Target, a PTS EIIA type-2 domain-containing protein from Erysipelotrichales: MTFFSSSLFLANEDTPNRDDVLPLLCKSMEELEYVNEGFLTSVMIRETAASTAFGNIAIPHSMEMEALKTCIGVAISQKGIRWDNHIVHVVLLVALNKIDKQIFHDLYEALVDLFSKEDVMERMKECTTFAQFEHMICTSISYQEEETA

Starting minibinder: MDDDDDEEDERRRRRRREFLIFMILNQLFDFRVYVENHGHVDEDDIEFFLFLIELLLELIKTKK

In silico complex, binder last:
């Protein structure tokens, strides 16, 4: 998966609430010029209209496919992040460029499959570095493919 | 080994199905708001919307 990056990864920062973590991830994306100014506002309006939290994971995104370059920002929190009526431990902020729309649909199924596994979610809570996160993604995908073959 | 995995596999399939439905509903909501804000949609967006509807109906109708 080429949309993840160490520059867009946070682990156990002081982010007790959604409104603490989203600005940090969006700021990183703006600094890298992957999104324009106003992306945070778009994401927060979308999240307020209909929460993207499912269990212990949230997948915030904007209303439109307005990213300059498709990327996924990751925040991991062992303590959890208050997200409306949920406590989430994994946040995947998605910035999508329209050119990648079709490829990203395939990614959605992979993300759903991966983060539906309770053991993956428990190990994800313990990630403190991007290298650990990336290793767990790669290992979990390889293990899953062997199991389902 | 296979016997011990049945309950875990069923829980995983149910969570996966529910999560996928949740994701599709979020995308359908995004589509509705987009149309409300812009008053029109591209042909590609309509095709994608219909694809999501078909996928949602299949997920609701079946446990496969």
């Amino acid at each position: 998966m080429t949309f993840f990056s160490s520059s867009l990864f946070l682990a156990n920062e002081d982010t007790p609430n959604r409104d603490d973590v989203l600005p940090l991830l969006c700021k990183s994306m703006e600094e890298l010029e992957y999104v324009n100014e106003g992306f945070l506002t778009s994401v927060m309006i979308r999240e307020t209209a209909a929460s993207t939290a499912f269990g212990n994971i949230a997948i915030p995104h904007s209303m439109e496919m307005e990213a300059l370059k498709t990327c996924i920002g990751v925040a991991i929190s062992q303590k959890g992040i208050r997200w409306d009526n949920h406590i989430v431990h994994v946040v995947l902020l998605v910035a999508l460029n329209k050119i990648d729309k079709q490829i990203f649909h395939d990614l959605y199924e992979a993300l759903v499959d991966l983060f539906s596994k309770e053991d993956v979610m428990e190990r994800m809570k313990e990630c403190t570095t991007f290298a650990q996160f990336e290793h767990m993604i790669c290992t979990s995908i390889s293990y899953q493919e062997e199991e389902t073959a | 080994m296979d016997d011990d995995d049945d309950e875990e596999d069923e829980r995983r399939r149910r969570r996966r199905r529910e999560f996928l439905i949740f994701m599709i509903l979020n995308q359908l909501f995004d589509f509705r708001v987009y149309v409300e804000n812009h008053g029109h949609v591209d042909e590609d967006d309509i095709e994608f919307f219909l694809f999501l509807i078909e996928l949602l109906l299949e997920l609701i109708k079946t446990k496969k």

All structures and binding outcomes below were computed, and none was measured in an assay.

## Round 1

The binder bearing F19W, F22L, F29L and D42N was predicted to engage the target far less tightly than the starting design, which remained the working design. Originally, binder F19 had occupied a hydrophobic target patch (F54, I57, I59, V112, F115), while F22 lay against target T52–F54, F29 against target R46, A49 and A50, and D42 paired with target K98. The variant could not be placed reliably, leaving the cause unresolved.

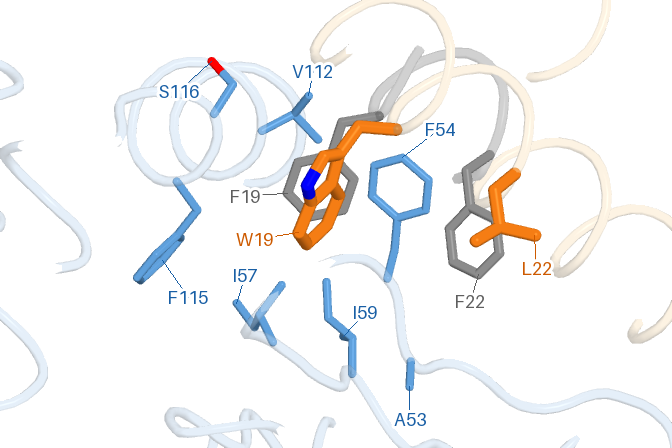
F19W and F22L near target F54, I57 and V112, with old side chains gray, new ones orange and target residues blue. The close-ups each come from a single predicted structure, whose polar contacts are dashed; the discussion ignores those that don't recur across predictions.

## Round 2

With R12H, F19M and M23L, binding was expected to increase, and all three were kept. Unlike the unengaged arginine, H12 hydrogen-bonded to target S116 and the D113 backbone. M19 and L23 retained part of their predecessors' hydrophobic contacts. The new polar anchor may explain the gain, although no mutation was isolated.

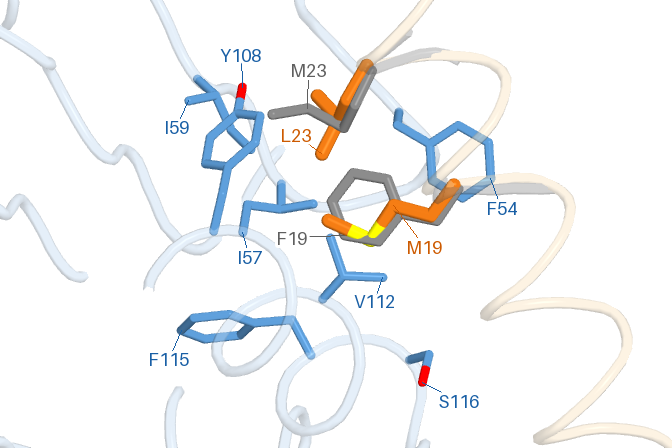
F19M and M23L near target F54, Y108 and V112.

## Round 3

In silico, the F22H variant's affinity declined relative to the working design. Histidine hydrogen-bonded to the target T52 backbone but, of the phenylalanine's packing against T52, A53 and F54, retained only F54. The bond apparently did not repay the lost nonpolar contact in this background.

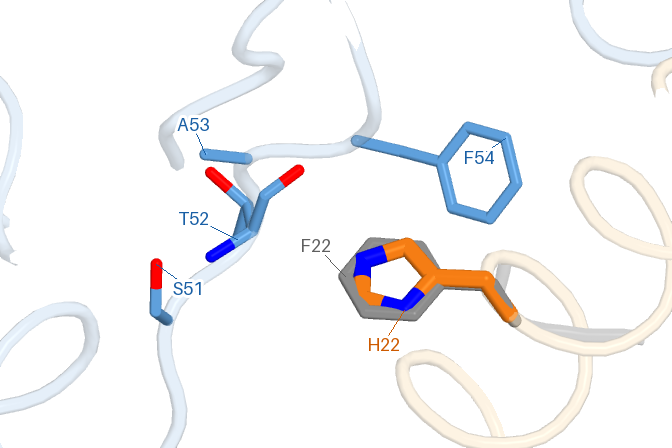
F22H beside target S51–F54.

## Round 4

Predicted binding with D30A improved, and the mutation was carried forward. Alanine gave up a salt bridge to target R46 and a hydrogen bond to H61, yet still rested against R46. The binder shifted, its Q27 now bonding to both residues and its N26 to the target S51 backbone. The smaller side chain probably allowed a better overall fit.

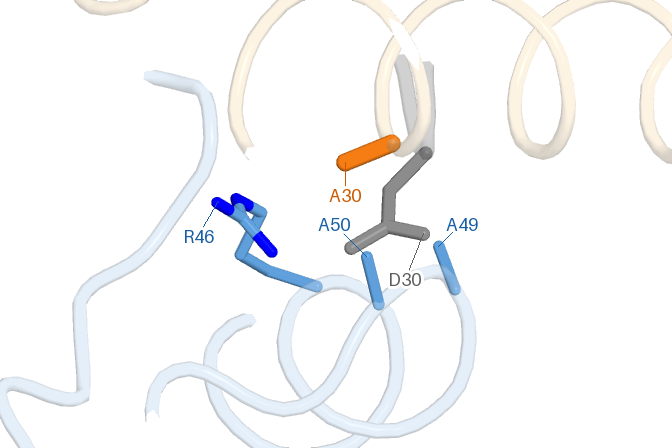
D30A near target R46, A49 and A50, with the old binder overlaid on the new pose.

## Round 5

By computation, E10R, L23V and F51Y should sharply lower affinity, and they were discarded. Binder F51 had nestled among target M65, L96, K101 and F104, whereas Y51 lay against H105 in a shifted pose. That largely nonpolar pocket may not accept a hydroxyl. V23 still touched target Y108, and binder position 10 remained unengaged.

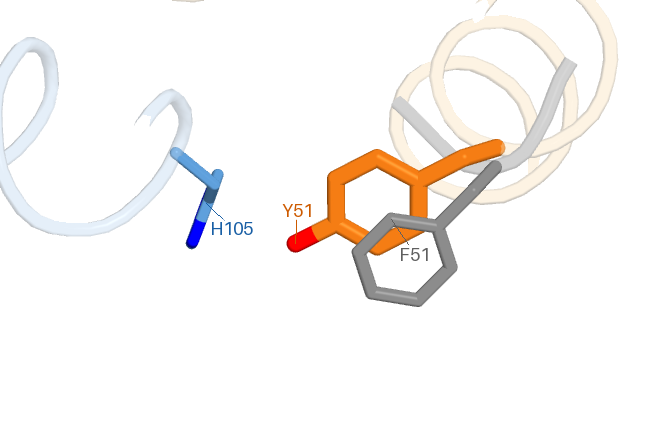
F51Y beside target H105, with the old binder overlaid on the new pose.

## Round 6

Modeling suggested that, upon R15Y, Y34F and E58T, the binder gained affinity, making this the working design. Y15 exchanged polar bonds to target S116 and E118 for packing against F54, and F34 reached target M63 as well as I45. T58 lost the glutamate's hydrogen bond to target H105. Added hydrophobic contact plausibly outweighed the polar losses.

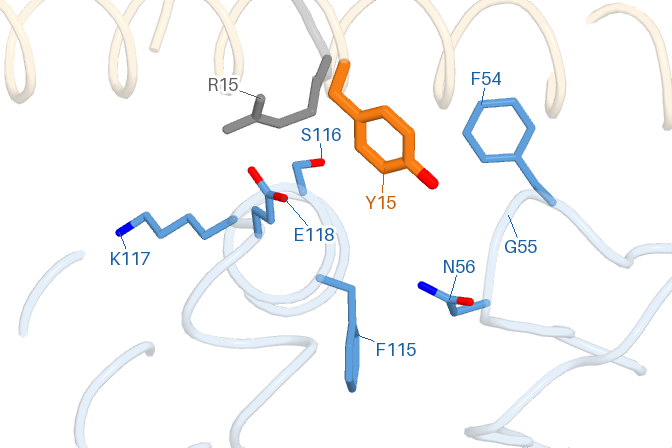
R15Y near target F54, S116 and E118.

## Round 7

The binder bearing Q27E, F29Y, L55M and L59I was predicted to engage the target more tightly, and all four were retained. E27 preserved the hydrogen bond to target H61 and added a salt bridge to R46, a likely but unisolated contribution. Contacts at binder positions 29 and 55 were unchanged, while binder I59 touched target H105 instead of Y108. Binder R16 also gained a salt bridge to target E109.

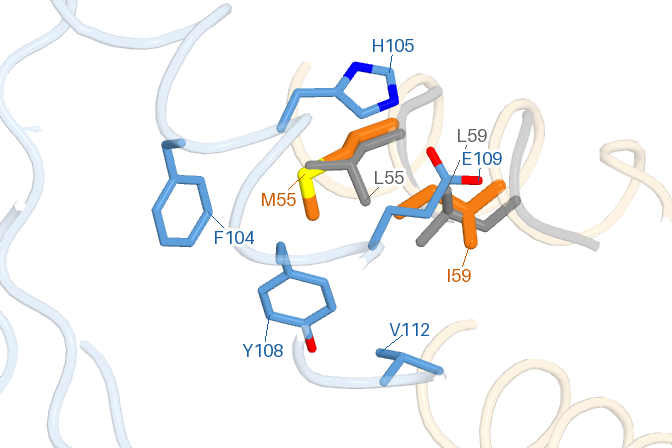
L55M and L59I near target F104, H105, Y108 and E109.

## Round 8

With F48D, M55W and T58E, binding was expected to fall far below that of the working design. Binder F48 had covered the target H61–M65 loop, whereas D48 made no lasting contact; a short acid seems ill suited to a surface containing E64. W55 kept the methionine's partners, and E58 only grazed target H105.

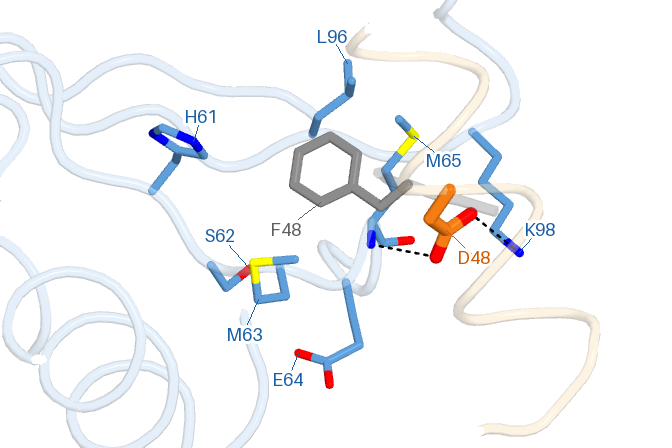
F48D beside the target H61–M65 loop.

## Round 9

In silico, affinity with Y15M, F22H and F34I was on par with the working design, which was left unchanged. M15 lost target F54, and H22 traded some packing for a bond to the target A53 backbone. I34 left target I45 for R46 and A49 while keeping M63. Because F22H alone had been unfavorable, the accompanying mutations or the newer background may have compensated.

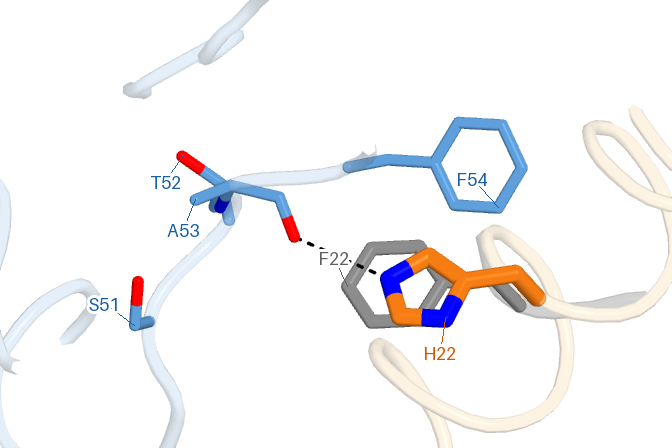
F22H near target T52, A53 and F54.

## Round 10

Predicted binding with A30R, H38R and D44Q held, and none was adopted. R30 added packing against target A49 and A50 but brought a positive charge near R46. Q44 removed a like-charge pairing with target E64, and R38 made no stable contact. Gains and penalties may have cancelled.

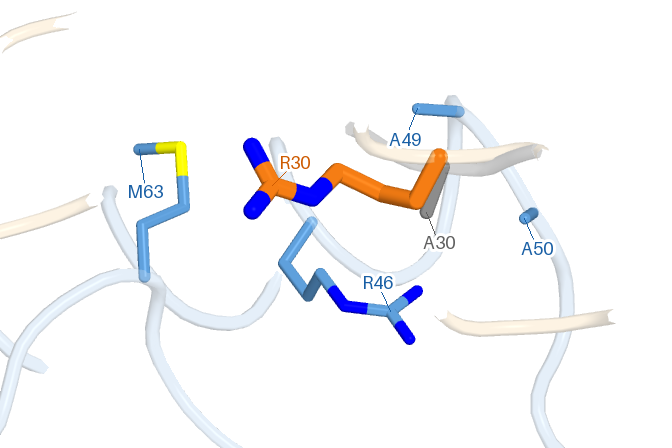
A30R near target R46, A49 and A50.

## Round 11

By computation, V33R should not appreciably alter affinity, and valine stayed. Both side chains rested against target A49, suggesting that the arginine's aliphatic stem could stand in for valine.

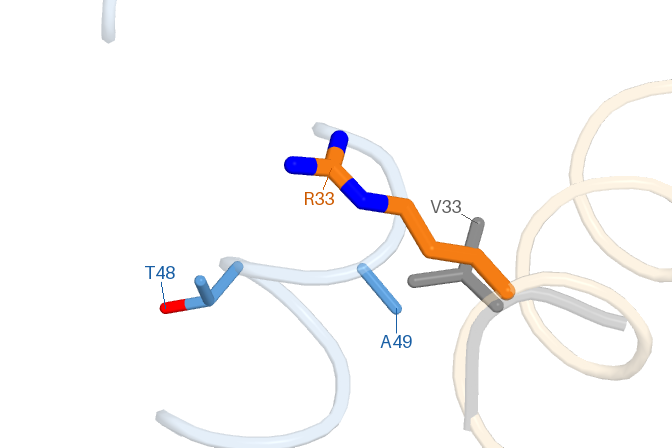
V33R beside target T48 and A49.

## Round 12

Modeling suggested that, upon E27F, D45E and L52D, the binder lost much affinity relative to the working design. No dependable pose emerged. Phenylalanine could not reproduce the bonds from E27 to target R46 and H61. Binder L52 had scarcely touched the target, so a charge there might instead have disturbed the binder's own packing.

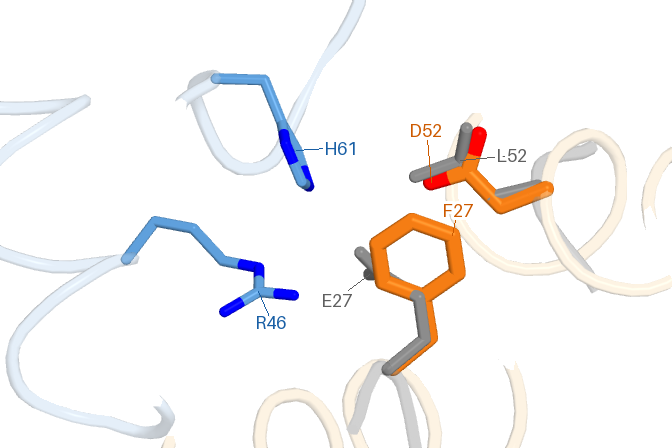
E27F and L52D near target R46 and H61.

## Round 13

The binder bearing V33I, F48R and F51W was predicted to engage the target far less tightly than the working design. In a shifted pose, R48 contacted target M63 and F104 but lost most of the loop. W51, like Y51 earlier, left its pocket for target H105, suggesting limited room there. I33 still touched target A49.

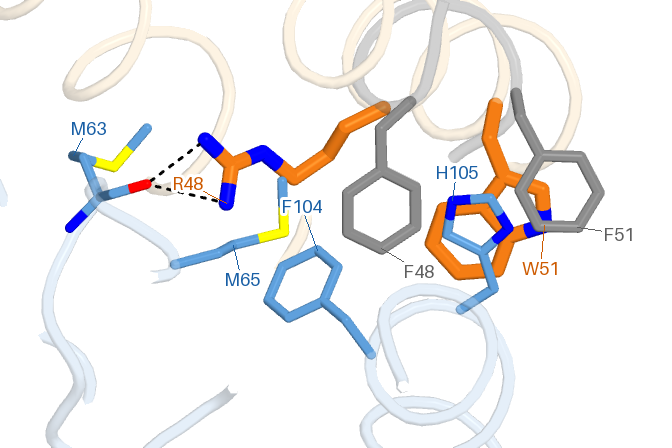
F48R and F51W near target M63, F104 and H105, with the old binder overlaid on the new pose.

## Round 14

With M55W alone, binding was expected to decrease greatly, and methionine stayed. Tryptophan gained hydrogen bonds to target H105 and E109, but both it and binder L23 lost contact with target Y108. The bulky ring probably disturbed the surrounding fit. The loss in round 8 therefore could not be assigned simply to F48D.

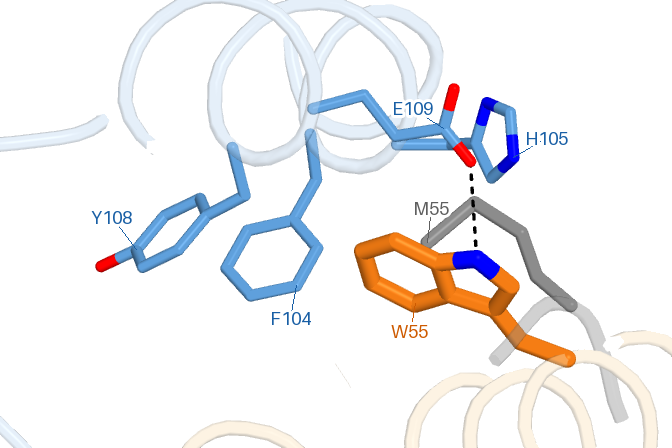
M55W near target H105, Y108 and E109, with the old binder overlaid on the new pose.

## Round 15

In silico, affinity with F22Y, D44V and E47N declined relative to the working design. Y22 bonded to the target backbone at S51 and A53 but stopped packing against T52. N47 forfeited a salt bridge to target K98 and most contact with M65, while V44 only brushed target E64. These losses apparently outweighed the new bonds and reduced repulsion.

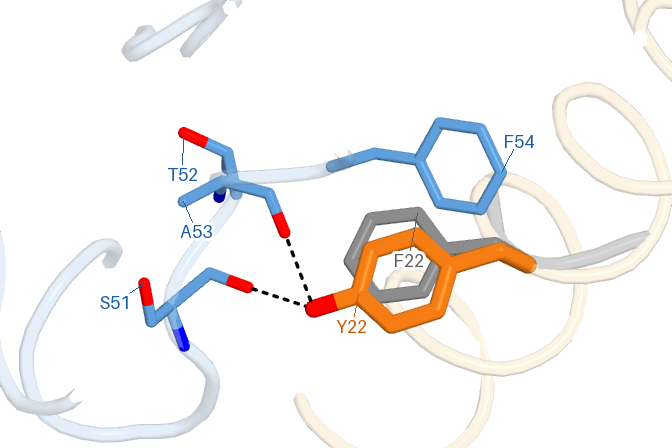
F22Y beside target S51–F54.

## Round 16

Predicted binding with I59M held, and isoleucine stayed. Methionine exchanged target H105 for Y108 and V112, while binder L56 lost its contact with Y108, consistent with an even trade of packing.

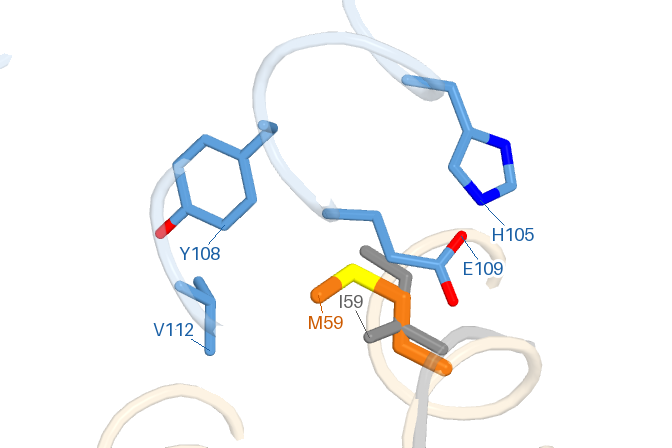
I59M near target H105, Y108, E109 and V112.

## Round 17

By computation, Y15M should leave affinity about the same, and tyrosine stayed. Both residues lay against target F54 and S116, so an aromatic ring appeared unnecessary there.

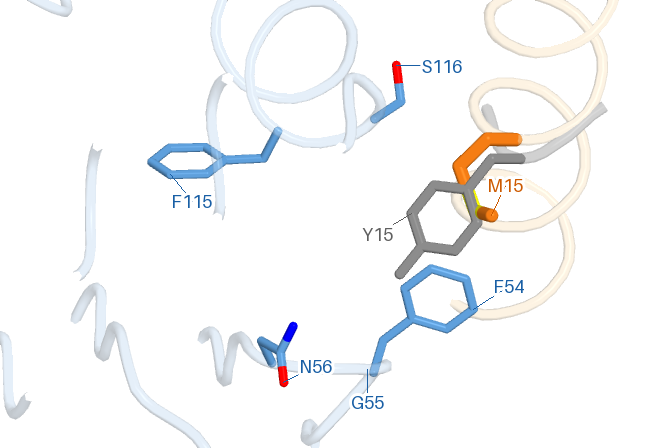
Y15M near target F54 and S116.

## Round 18

Modeling suggested that, upon E18V, F22Q and A30V, the binder lost affinity relative to the working design. V18 gained packing against target F54, and V30 against target A49 and A50, but Q22 lost target T52 and A53. The polar replacement of F22 was a plausible cause, though not an isolated one.

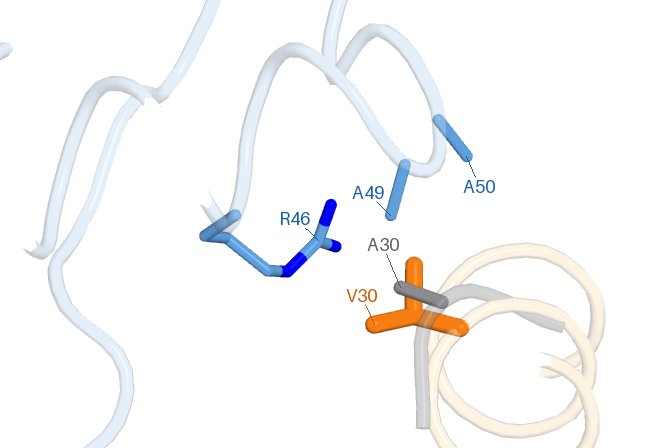
A30V near target R46, A49 and A50.

## Round 19

The binder bearing E27F, M55L and K64N was predicted to engage the target far less tightly than the working design, and its placement was uncertain. The mutations removed the salt-bridge partners of target R46 and D113. Leucine had been accommodated at position 55 earlier, while E27F also featured in round 12, making it the leading suspect.

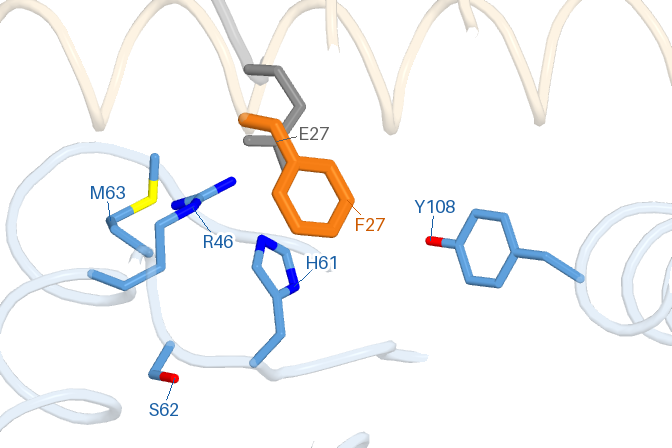
E27F near target R46 and H61.

## Final design

The best design was that of round 7, predicted to bind far better than the start. It carried R12H, R15Y, F19M, M23L, Q27E, F29Y, D30A, Y34F, L55M, E58T and L59I.

Final sequence: MDDDDDEEDERHRRYRREMLIFLILNELYAFRVFVENHGHVDEDDIEFFLFLIEMLLTIIKTKK

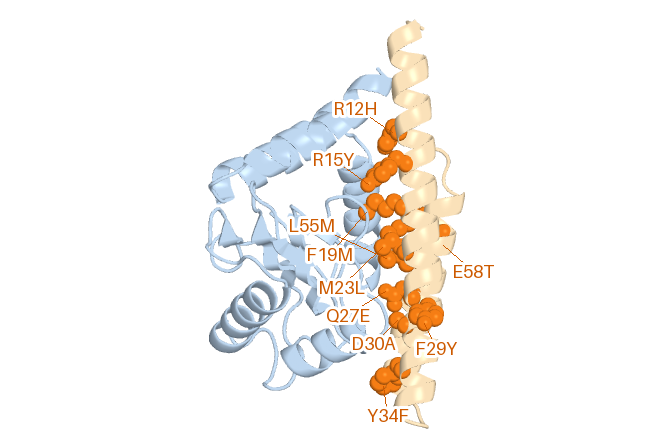
The final complex, with the target pale blue, the binder pale orange and side chains that differ from the start as orange spheres.

On the binder's first helix, the predictions favored hydrophobic side chains around target F54, Y108 and V112: phenylalanine at 22, tyrosine or methionine at 15, and M19 and L23. They also favored H12 near target D113, and glutamate at 27 facing target R46 and H61, with alanine rather than aspartate at 30.

On the second helix, they favored F48 over the target H61–M65 loop, F51 in the pocket by target L96 and F104, methionine at 55 against target Y108, and an acid at 47 for target K98. Binder positions 33 and 59 tolerated the substitutions tried.

The predictions argued against tryptophan at 55 and, generally, polar replacements at 22. On evidence from combined mutations only, they also disfavored larger rings at 19 or 51, charge at 48 or 52, and phenylalanine at 27. Extra hydrogen bonds often failed to compensate for displaced nonpolar packing.